# Minibinder substitutions against thioredoxin from Listeriaceae

Target, thioredoxin from Listeriaceae: MTSIEIKSLEEFQNHMASEELVYVDFWKDNCPNCKMLDLSFQEFNNSAQAEKVKVLKVKLEEMGENFFFEQDIRQTPTLVLYKGGEELTRLNGFIPPNKIEEILEQNA

Starting binder: SDPFEEIVRKNPVLEEYFREHPEGMELVREWFYGESFEEVLRKARRRGWSERELRELARMMDILLDALDRELERRARRLRQ

Co-folded model of the target and the binder:
């Protein structure tokens, strides 16, 4: 799967304008479950489903608290699935690889 | 299984600390599942924890983060092989 670190609002908006299925991983420093989600994506990358989705990494310290507030991100990690810029669903907390795959299958 | 407990089980320092300090385990677990570091410290101070106890708690949090970083790096090396 393609994984991209987002560094600006413009970058984020450009990816949201596409018709693609996009996971957004909202994360921060000093966040154990954020690292667990990274491990989950490493395992998910072995799945045939990984070819169907792009992952945007959006960091609190980079994008800012106001941006996270505007996206209604109240905890980290929060993993949001978008299609064509529309939020389909979101997960937070511990997110295992099979859940990443399951959500993608349900919304593909 | 509980990913927090799996990490603790693999790390003797964390396992020993949490066996002796179950209330510290509760606080670190809250942080692991999304509570802020500052809120955890505030809760510990309200419970009367000393500065020494708070430093030890923060050290356990750092050890946990290091354990996760090592696992991420280990898996990244396997993917390159």
């Amino acid at each position: 799967m393609t994984s991209i670190e987002i560094k600006s609002l413009e970058e984020f908006q450009n990816h949201m304008a596409s018709e693609e299925l996009v996971y957004v991983d909202f994360w921060k420093d000093n966040c154990p479950n954020c690292k667990m989600l990274d491990l989950s994506f490493q395992e998910f990358n072995n799945s045939a489903q990984a070819e169907k989705v792009k992952v945007l990494k959006v960091k609190l310290e980079e994008m800012g608290e106001n941006f996270f507030f505007e996206q209604d991100i109240r905890q980290t990690p929060t993993l949001v699935l978008y299609k064509g810029g529309e939020e389909l669903t979101r997960l937070n907390g511990f997110i295992p690889p099979n859940k990443i795959e399951e959500i993608l299958e349900q919304n593909a | 299984s509980d990913p927090f407990e799996e990490i603790v089980r693999k790390n003797p320092v964390l396992e020993e600390y949490f066996r002796e300090h179950p209330e510290g385990m509760e606080l670190v677990r809250e942080w692991f599942y999304g509570e802020s570091f500052e809120e955890v410290l505030r809760k510990a101070r309200r419970r009367g924890w000393s500065e020494r106890e708070l430093r030890e708690l923060a050290r356990m949090m750092d050890i946990l983060l290091d354990a996760l970083d090592r696992e991420l790096e280990r898996r990244a090396r396997r993917l390159r092989q």

All structures and binding effects here are predictions from modelled interfaces, not measurements.

## Design 1

The binder takes Pro3→Glu and Phe32→Tyr. Pro3 in helix 1 rests against target Met36 and Phe94, while Phe32 in helix 3 contacts target Pro32 and Met36 and hydrogen-bonds to the backbone of Asn33.

The pair is predicted to impair binding severely, and no reliable pose emerges. Both substitutions bring polar groups to a nonpolar patch, so either could be responsible.

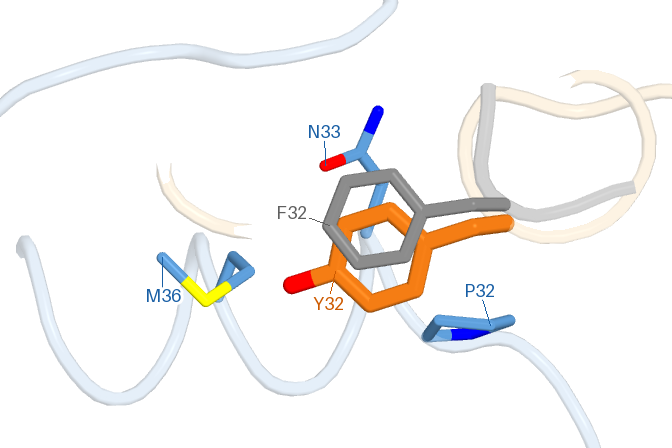
Phe32→Tyr overlaid on the earlier pose near target Pro32, Asn33 and Met36, with the old side chain gray, the new one orange and target residues blue. The close-ups each come from a single predicted structure, whose polar contacts are dashed; only those that persist from model to model count as bonds in the text.

## Design 2

Leu72→Ile changes a helix 5 residue that lies against target Lys35, Asp38 and Leu39 and makes a backbone hydrogen bond with Gln42.

This is predicted to improve binding and becomes the working design. Ile72 keeps the same partners. Its branch nearer the backbone may fit them better, though the contacts alone do not show why.

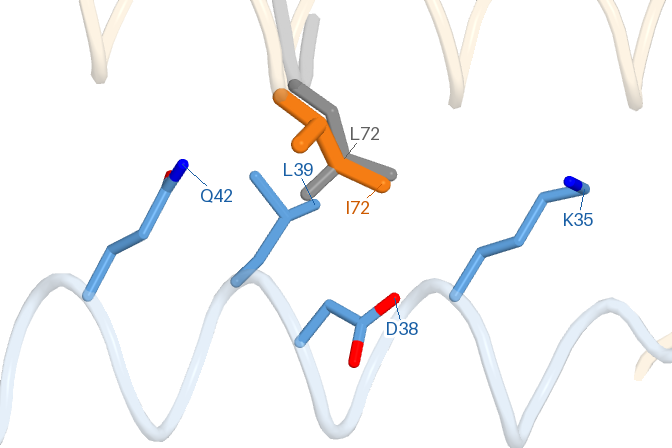
Leu72→Ile with target Lys35, Asp38, Leu39 and Gln42.

## Design 3

Trp31→Met replaces a helix 3 ring that sits against target Pro32.

The variant is expected to be a much weaker binder, with no dependable pose. Aromatic rings stack well on proline, and flexible methionine may not hold that contact in this setting.

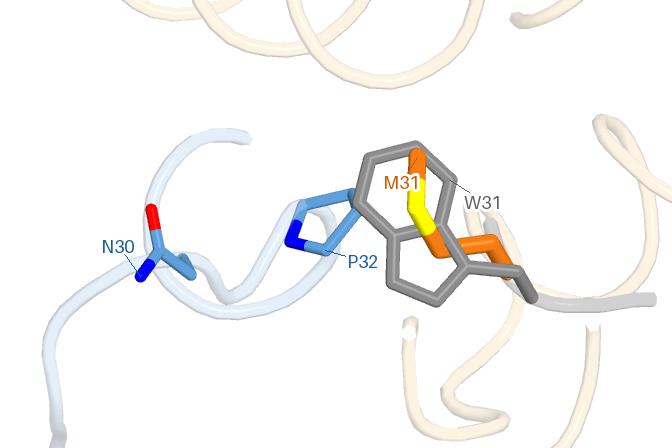
Trp31→Met overlaid on the earlier pose, beside target Asn30 and Pro32.

## Design 4

Ile7→Val shortens a helix 1 residue that only grazes target Met36.

The substitution is predicted to improve binding and is carried forward. Val7 has no consistent target contact, and binder Pro3 loses its contact with Met36, so the interface offers no clear explanation.

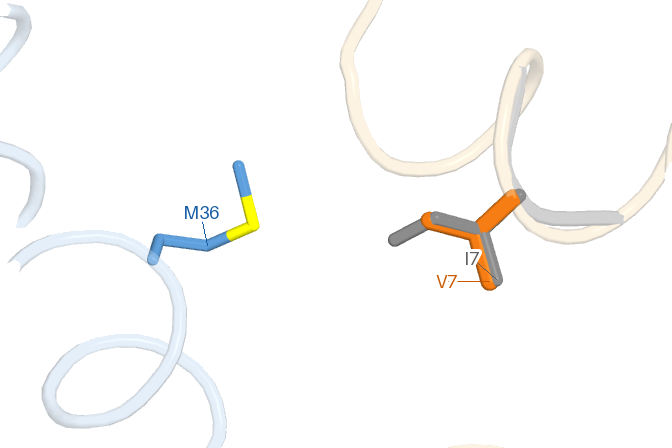
Ile7→Val near target Met36.

## Design 5

Leu68→Asp and Arg75→Phe both alter helix 5. In the working design, Leu68 nestles against target Pro32, Lys35 and Met36, and Arg75 lies along Leu39 and Gln42.

Together they are predicted to impair binding greatly, leaving the pose uncertain. Burying a carboxylate in place of leucine is probably costly, but the effect of Phe75 cannot be separated.

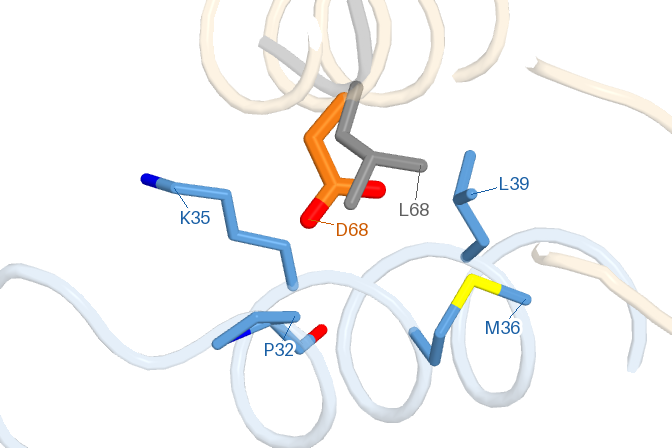
Leu68→Asp overlaid on the earlier pose, with target Pro32, Lys35, Met36 and Leu39.

## Design 6

Leu68→Ile reshapes the side chain facing target Pro32, Lys35 and Met36.

A weaker binder is expected. Ile68 reaches the same residues and is similarly hydrophobic, which suggests that this site prefers leucine's shape.

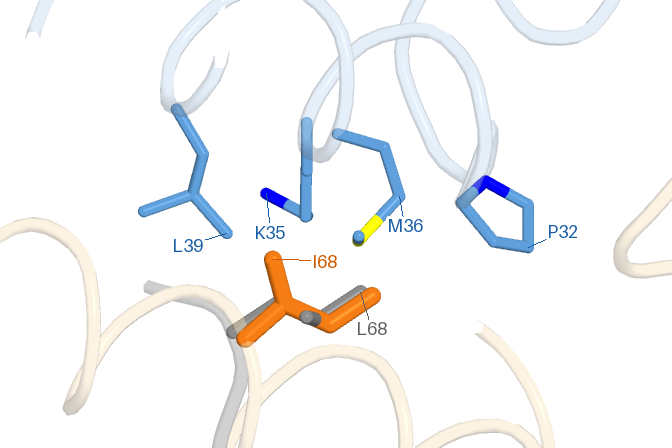
Leu68→Ile with target Pro32, Lys35, Met36 and Leu39.

## Design 7

Ile72→Lys puts a charge where isoleucine contacts target Lys35, Asp38 and Leu39.

It is predicted to impair binding. Lys72 forms a salt bridge with Asp38 and retains the backbone hydrogen bond with Gln42, but leaves Lys35 and Leu39 and approaches the target's positive Lys57. Lost packing and repulsion likely outweigh the new ion pair.

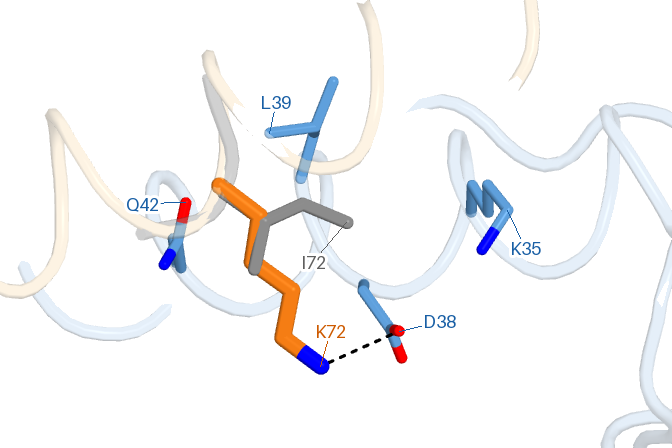
Ile72→Lys with target Lys35, Asp38, Leu39 and Gln42.

## Design 8

Leu65→Ala accompanies Leu68→Asp. Binder Leu65 covers target Asn30, Pro32 and Lys35, and Leu68 meets Pro32, Lys35 and Met36.

This design is expected to be a far weaker binder and has no trustworthy pose. Shrinking one leucine and charging the other probably strips the nonpolar cover from Pro32, though their separate contributions are unknown.

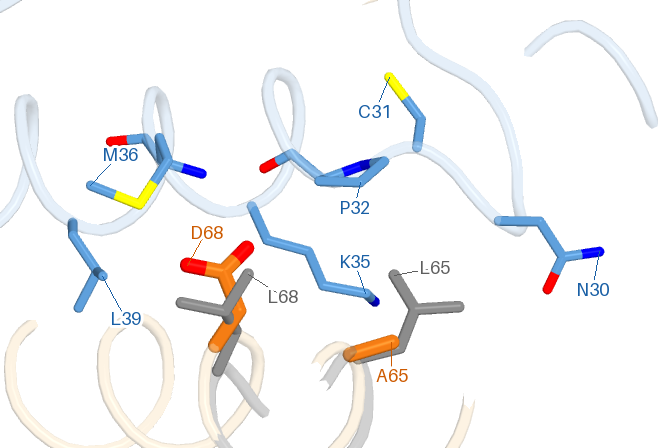
Leu68→Asp and Leu65→Ala overlaid on the earlier pose, with target Asn30, Cys31, Pro32, Lys35, Met36 and Leu39.

## Design 9

Pro3→Gln is combined with Asp69→Phe. Binder Pro3 touches target Phe94, while Asp69 lies against target Lys35 and forms a salt bridge with it.

The combination is predicted to impair binding sharply, and the binder cannot be placed with confidence. Phenylalanine cannot make the salt bridge, and glutamine is a more polar neighbor for Phe94; either may matter.

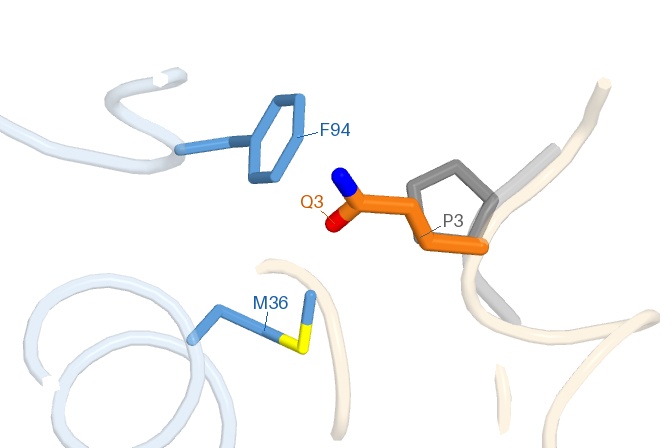
Pro3→Gln overlaid on the earlier pose, near target Met36 and Phe94.

## Design 10

The binder receives Tyr33→Asn and Leu68→Gln. Tyr33 only brushes the target's Asn33, whereas Leu68 sits against target Pro32, Lys35 and Met36.

A much weaker binder is expected, without a reliable pose. Even an uncharged polar group may be unwelcome at position 68, although removing the tyrosine ring could also contribute.

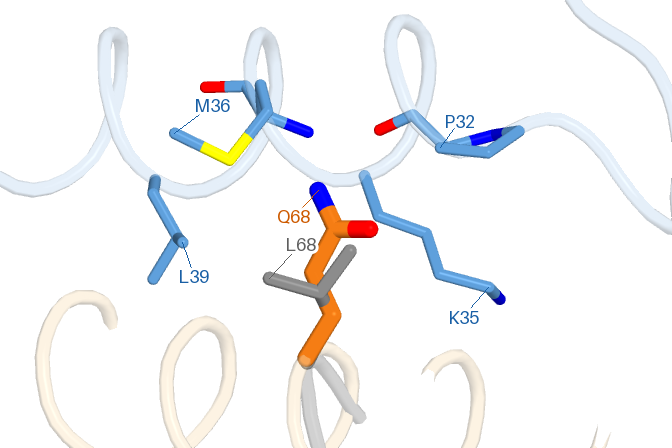
Leu68→Gln overlaid on the earlier pose, with target Pro32, Lys35, Met36 and Leu39.

## Design 11

Trp31→Met is paired with Asp69→Glu. The tryptophan rests on target Pro32, and the aspartate pairs with target Lys35.

Predicted binding is essentially unchanged, and the working design stays. Glu69 keeps the salt bridge, while Met31 hardly reaches Pro32. The pose shifts: binder Leu65 leaves Asn30, Pro32 and Lys35, Pro3 regains Met36, and Phe32 gains packing and a backbone-to-backbone hydrogen bond with target Asn33. Since Trp31→Met alone is predicted to impair binding greatly, the longer glutamate may permit a compensating arrangement.

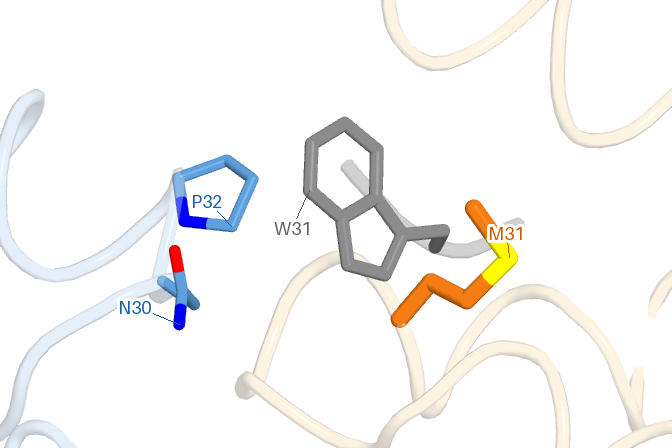
Trp31→Met beside target Asn30 and Pro32.

## Design 12

Ala76→His enlarges a helix 5 residue that skims target Gln42.

This is predicted to impair binding. His76 makes the same marginal contact, which does not explain the result; losing alanine's strong helix preference is one possibility.

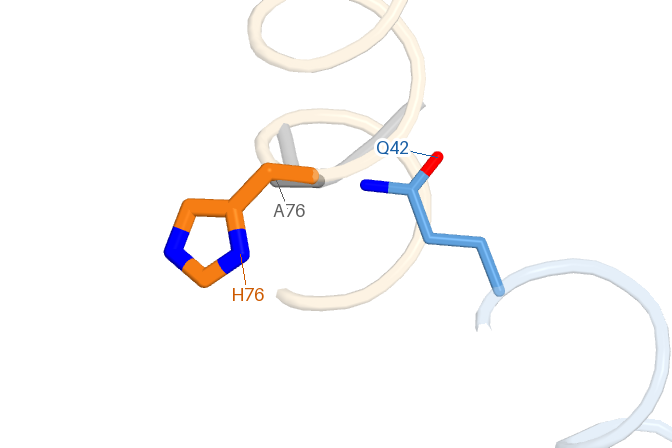
Ala76→His near target Gln42.

## Design 13

Leu65→Met and Leu79→Val are made together in helix 5. Leu65 contacts target Asn30, Pro32 and Lys35, while Leu79 scarcely reaches Asn45.

The result is expected to be a far weaker binder. Met65 keeps leucine's partners and adds target Cys31, and Val79 grazes Asn45 and Asn46. The contacts do not account for the loss, which might reflect methionine's flexibility or valine's low helix preference.

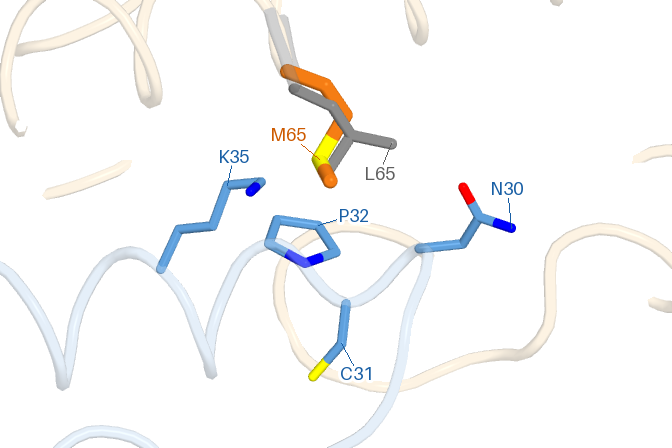
Leu65→Met with target Asn30, Cys31, Pro32 and Lys35.

## Design 14

Leu65→Ile now accompanies Leu79→Val, again changing the binder residues against target Asn30, Pro32 and Lys35 and at the edge of Asn45.

These substitutions are predicted to impair binding greatly. Ile65 retains its partners, Val79 has no lasting contact, and binder Pro3 regains Met36. Valine is shared with design 13, but both designs also replace Leu65, so the cause remains open.

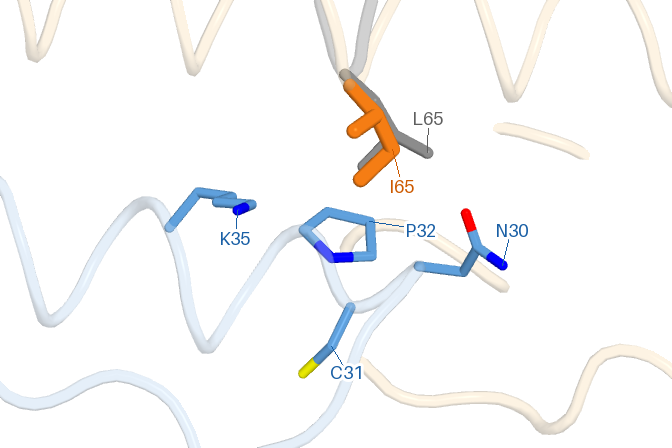
Leu65→Ile with target Asn30, Cys31, Pro32 and Lys35.

## Design 15

Leu68→Met comes with Ile72→Leu, which restores the starting residue. Binder Leu68 faces target Pro32, Lys35 and Met36, and Ile72 faces Lys35, Asp38 and Leu39.

A much weaker binder is expected. Both positions keep their partners, while binder Glu71 loses Leu39 and Pro3 gains Met36. Undoing design 2 probably explains part of the loss, and methionine may fit position 68 less snugly.

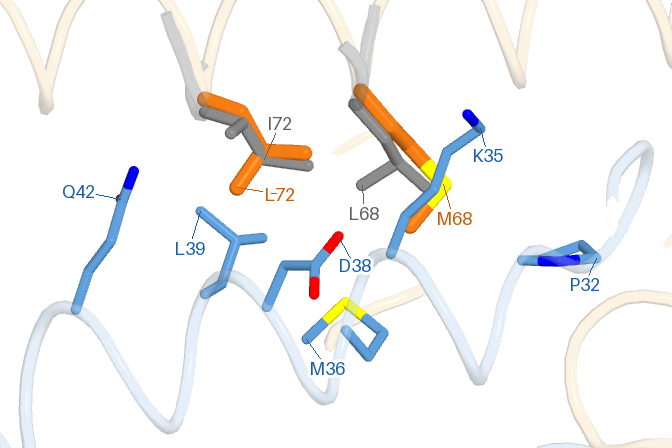
Ile72→Leu and Leu68→Met with target Pro32, Lys35, Met36, Asp38, Leu39 and Gln42.

## Design 16

Glu71→Asp shortens a helix 5 side chain that lies against target Leu39.

The change is predicted to impair binding. Asp71 only grazes Leu39, although binder Leu79 gains contact with Gln42. With the charge preserved, the likely cost is reduced reach or aspartate's poorer fit in a helix.

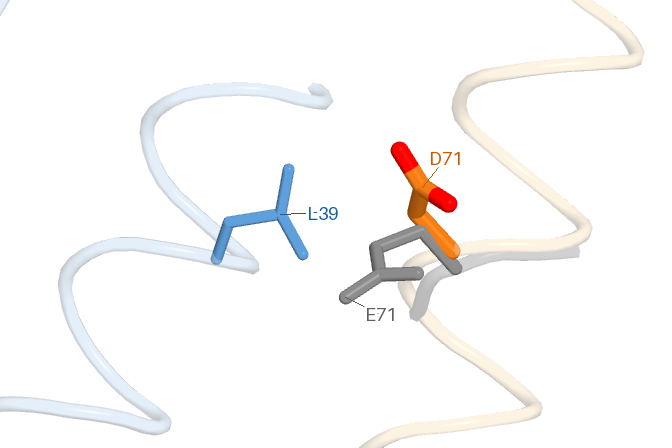
Glu71→Asp beside target Leu39.

## Design 17

Phe37→Tyr in helix 4 joins Leu79→Gln in helix 5. Phe37 has no consistent target contact, and Leu79 lightly touches target Asn45.

The pair is predicted to improve binding and becomes the working design. Gln79 hydrogen-bonds to the backbone of target Gln42, and binder Tyr33 now rests on Phe94, while Tyr37 still lacks a steady contact. An amide plausibly suits this polar edge, but neither substitution is tested alone.

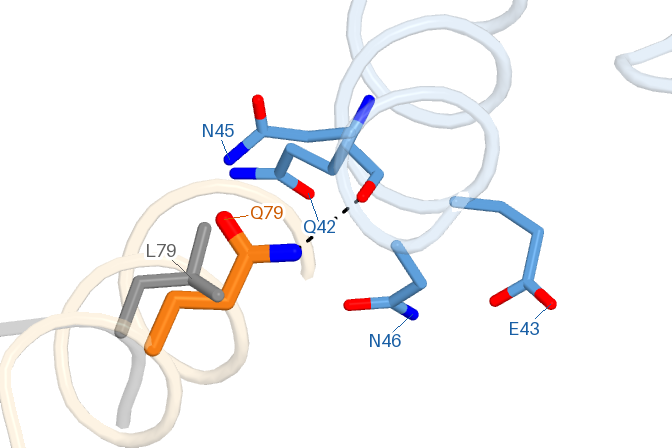
Leu79→Gln with target Gln42, Glu43, Asn45 and Asn46.

## Design 18

Tyr33→Thr and Glu71→Met replace the binder residues lying against target Phe94 and Leu39, respectively.

This variant is expected to be a weaker binder. Met71 still contacts Leu39, but Thr33 loses Phe94 and only brushes target Asn33. The missing aromatic contact is a plausible cause, though Met71 may contribute.

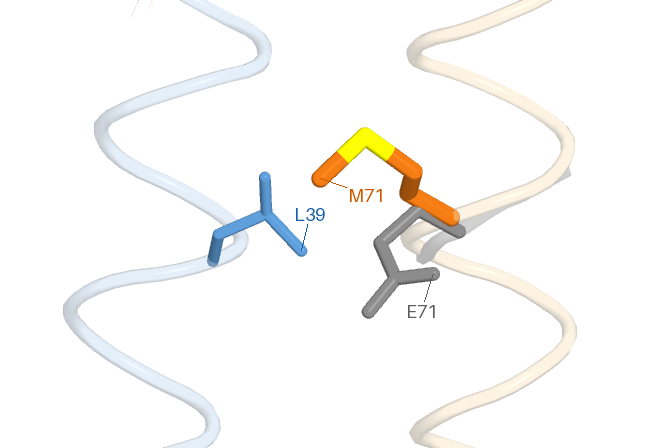
Glu71→Met beside target Leu39.

## The resulting binder

Design 17 is the best overall, carrying Ile7→Val, Phe37→Tyr, Leu72→Ile and Leu79→Gln. It has a confidently modelled interface and is expected to be a much stronger binder than the start.

Final sequence: SDPFEEVVRKNPVLEEYFREHPEGMELVREWFYGESYEEVLRKARRRGWSERELRELARMMDILLDALDREIERRARRQRQ

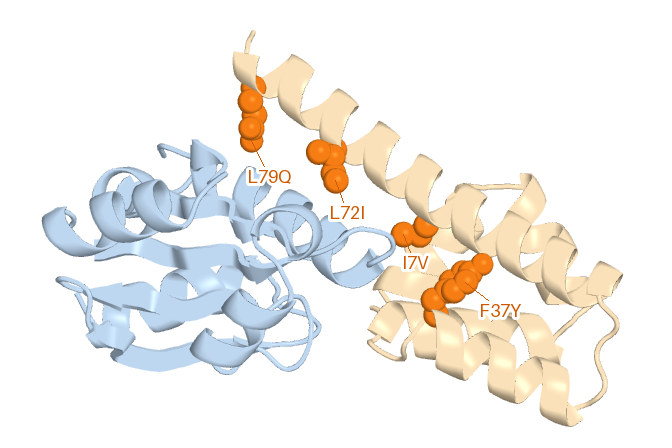
The final complex, with the target pale blue, the binder pale orange and side chains that differ from the start shown as orange spheres.

## What the target wants

The predictions favor nonpolar cover around target Pro32, supplied by binder Trp31, Phe32, Leu64, Leu65 and Leu68. Phe32 also reaches Met36, Trp31 hydrogen-bonds to the Asn30 backbone, and Pro3 and Tyr33 meet Phe94. Shape appears to matter as well as hydrophobicity: leucine is preferred over isoleucine at position 68, but the reverse holds at 72.

Further along helix 5, the favored design has an acid at 69 for target Lys35 and long side chains at 71 and 75 against Leu39. Glutamine at 79 supplies a hydrogen bond to the Gln42 backbone.

The predictions argue against lysine at 72, aspartate at 71, histidine at 76 and methionine at 31 without a compensating change. Polar residues at 3 or 68, replacements of Leu65 and valine at 79 also look best avoided, though that evidence comes only from paired substitutions.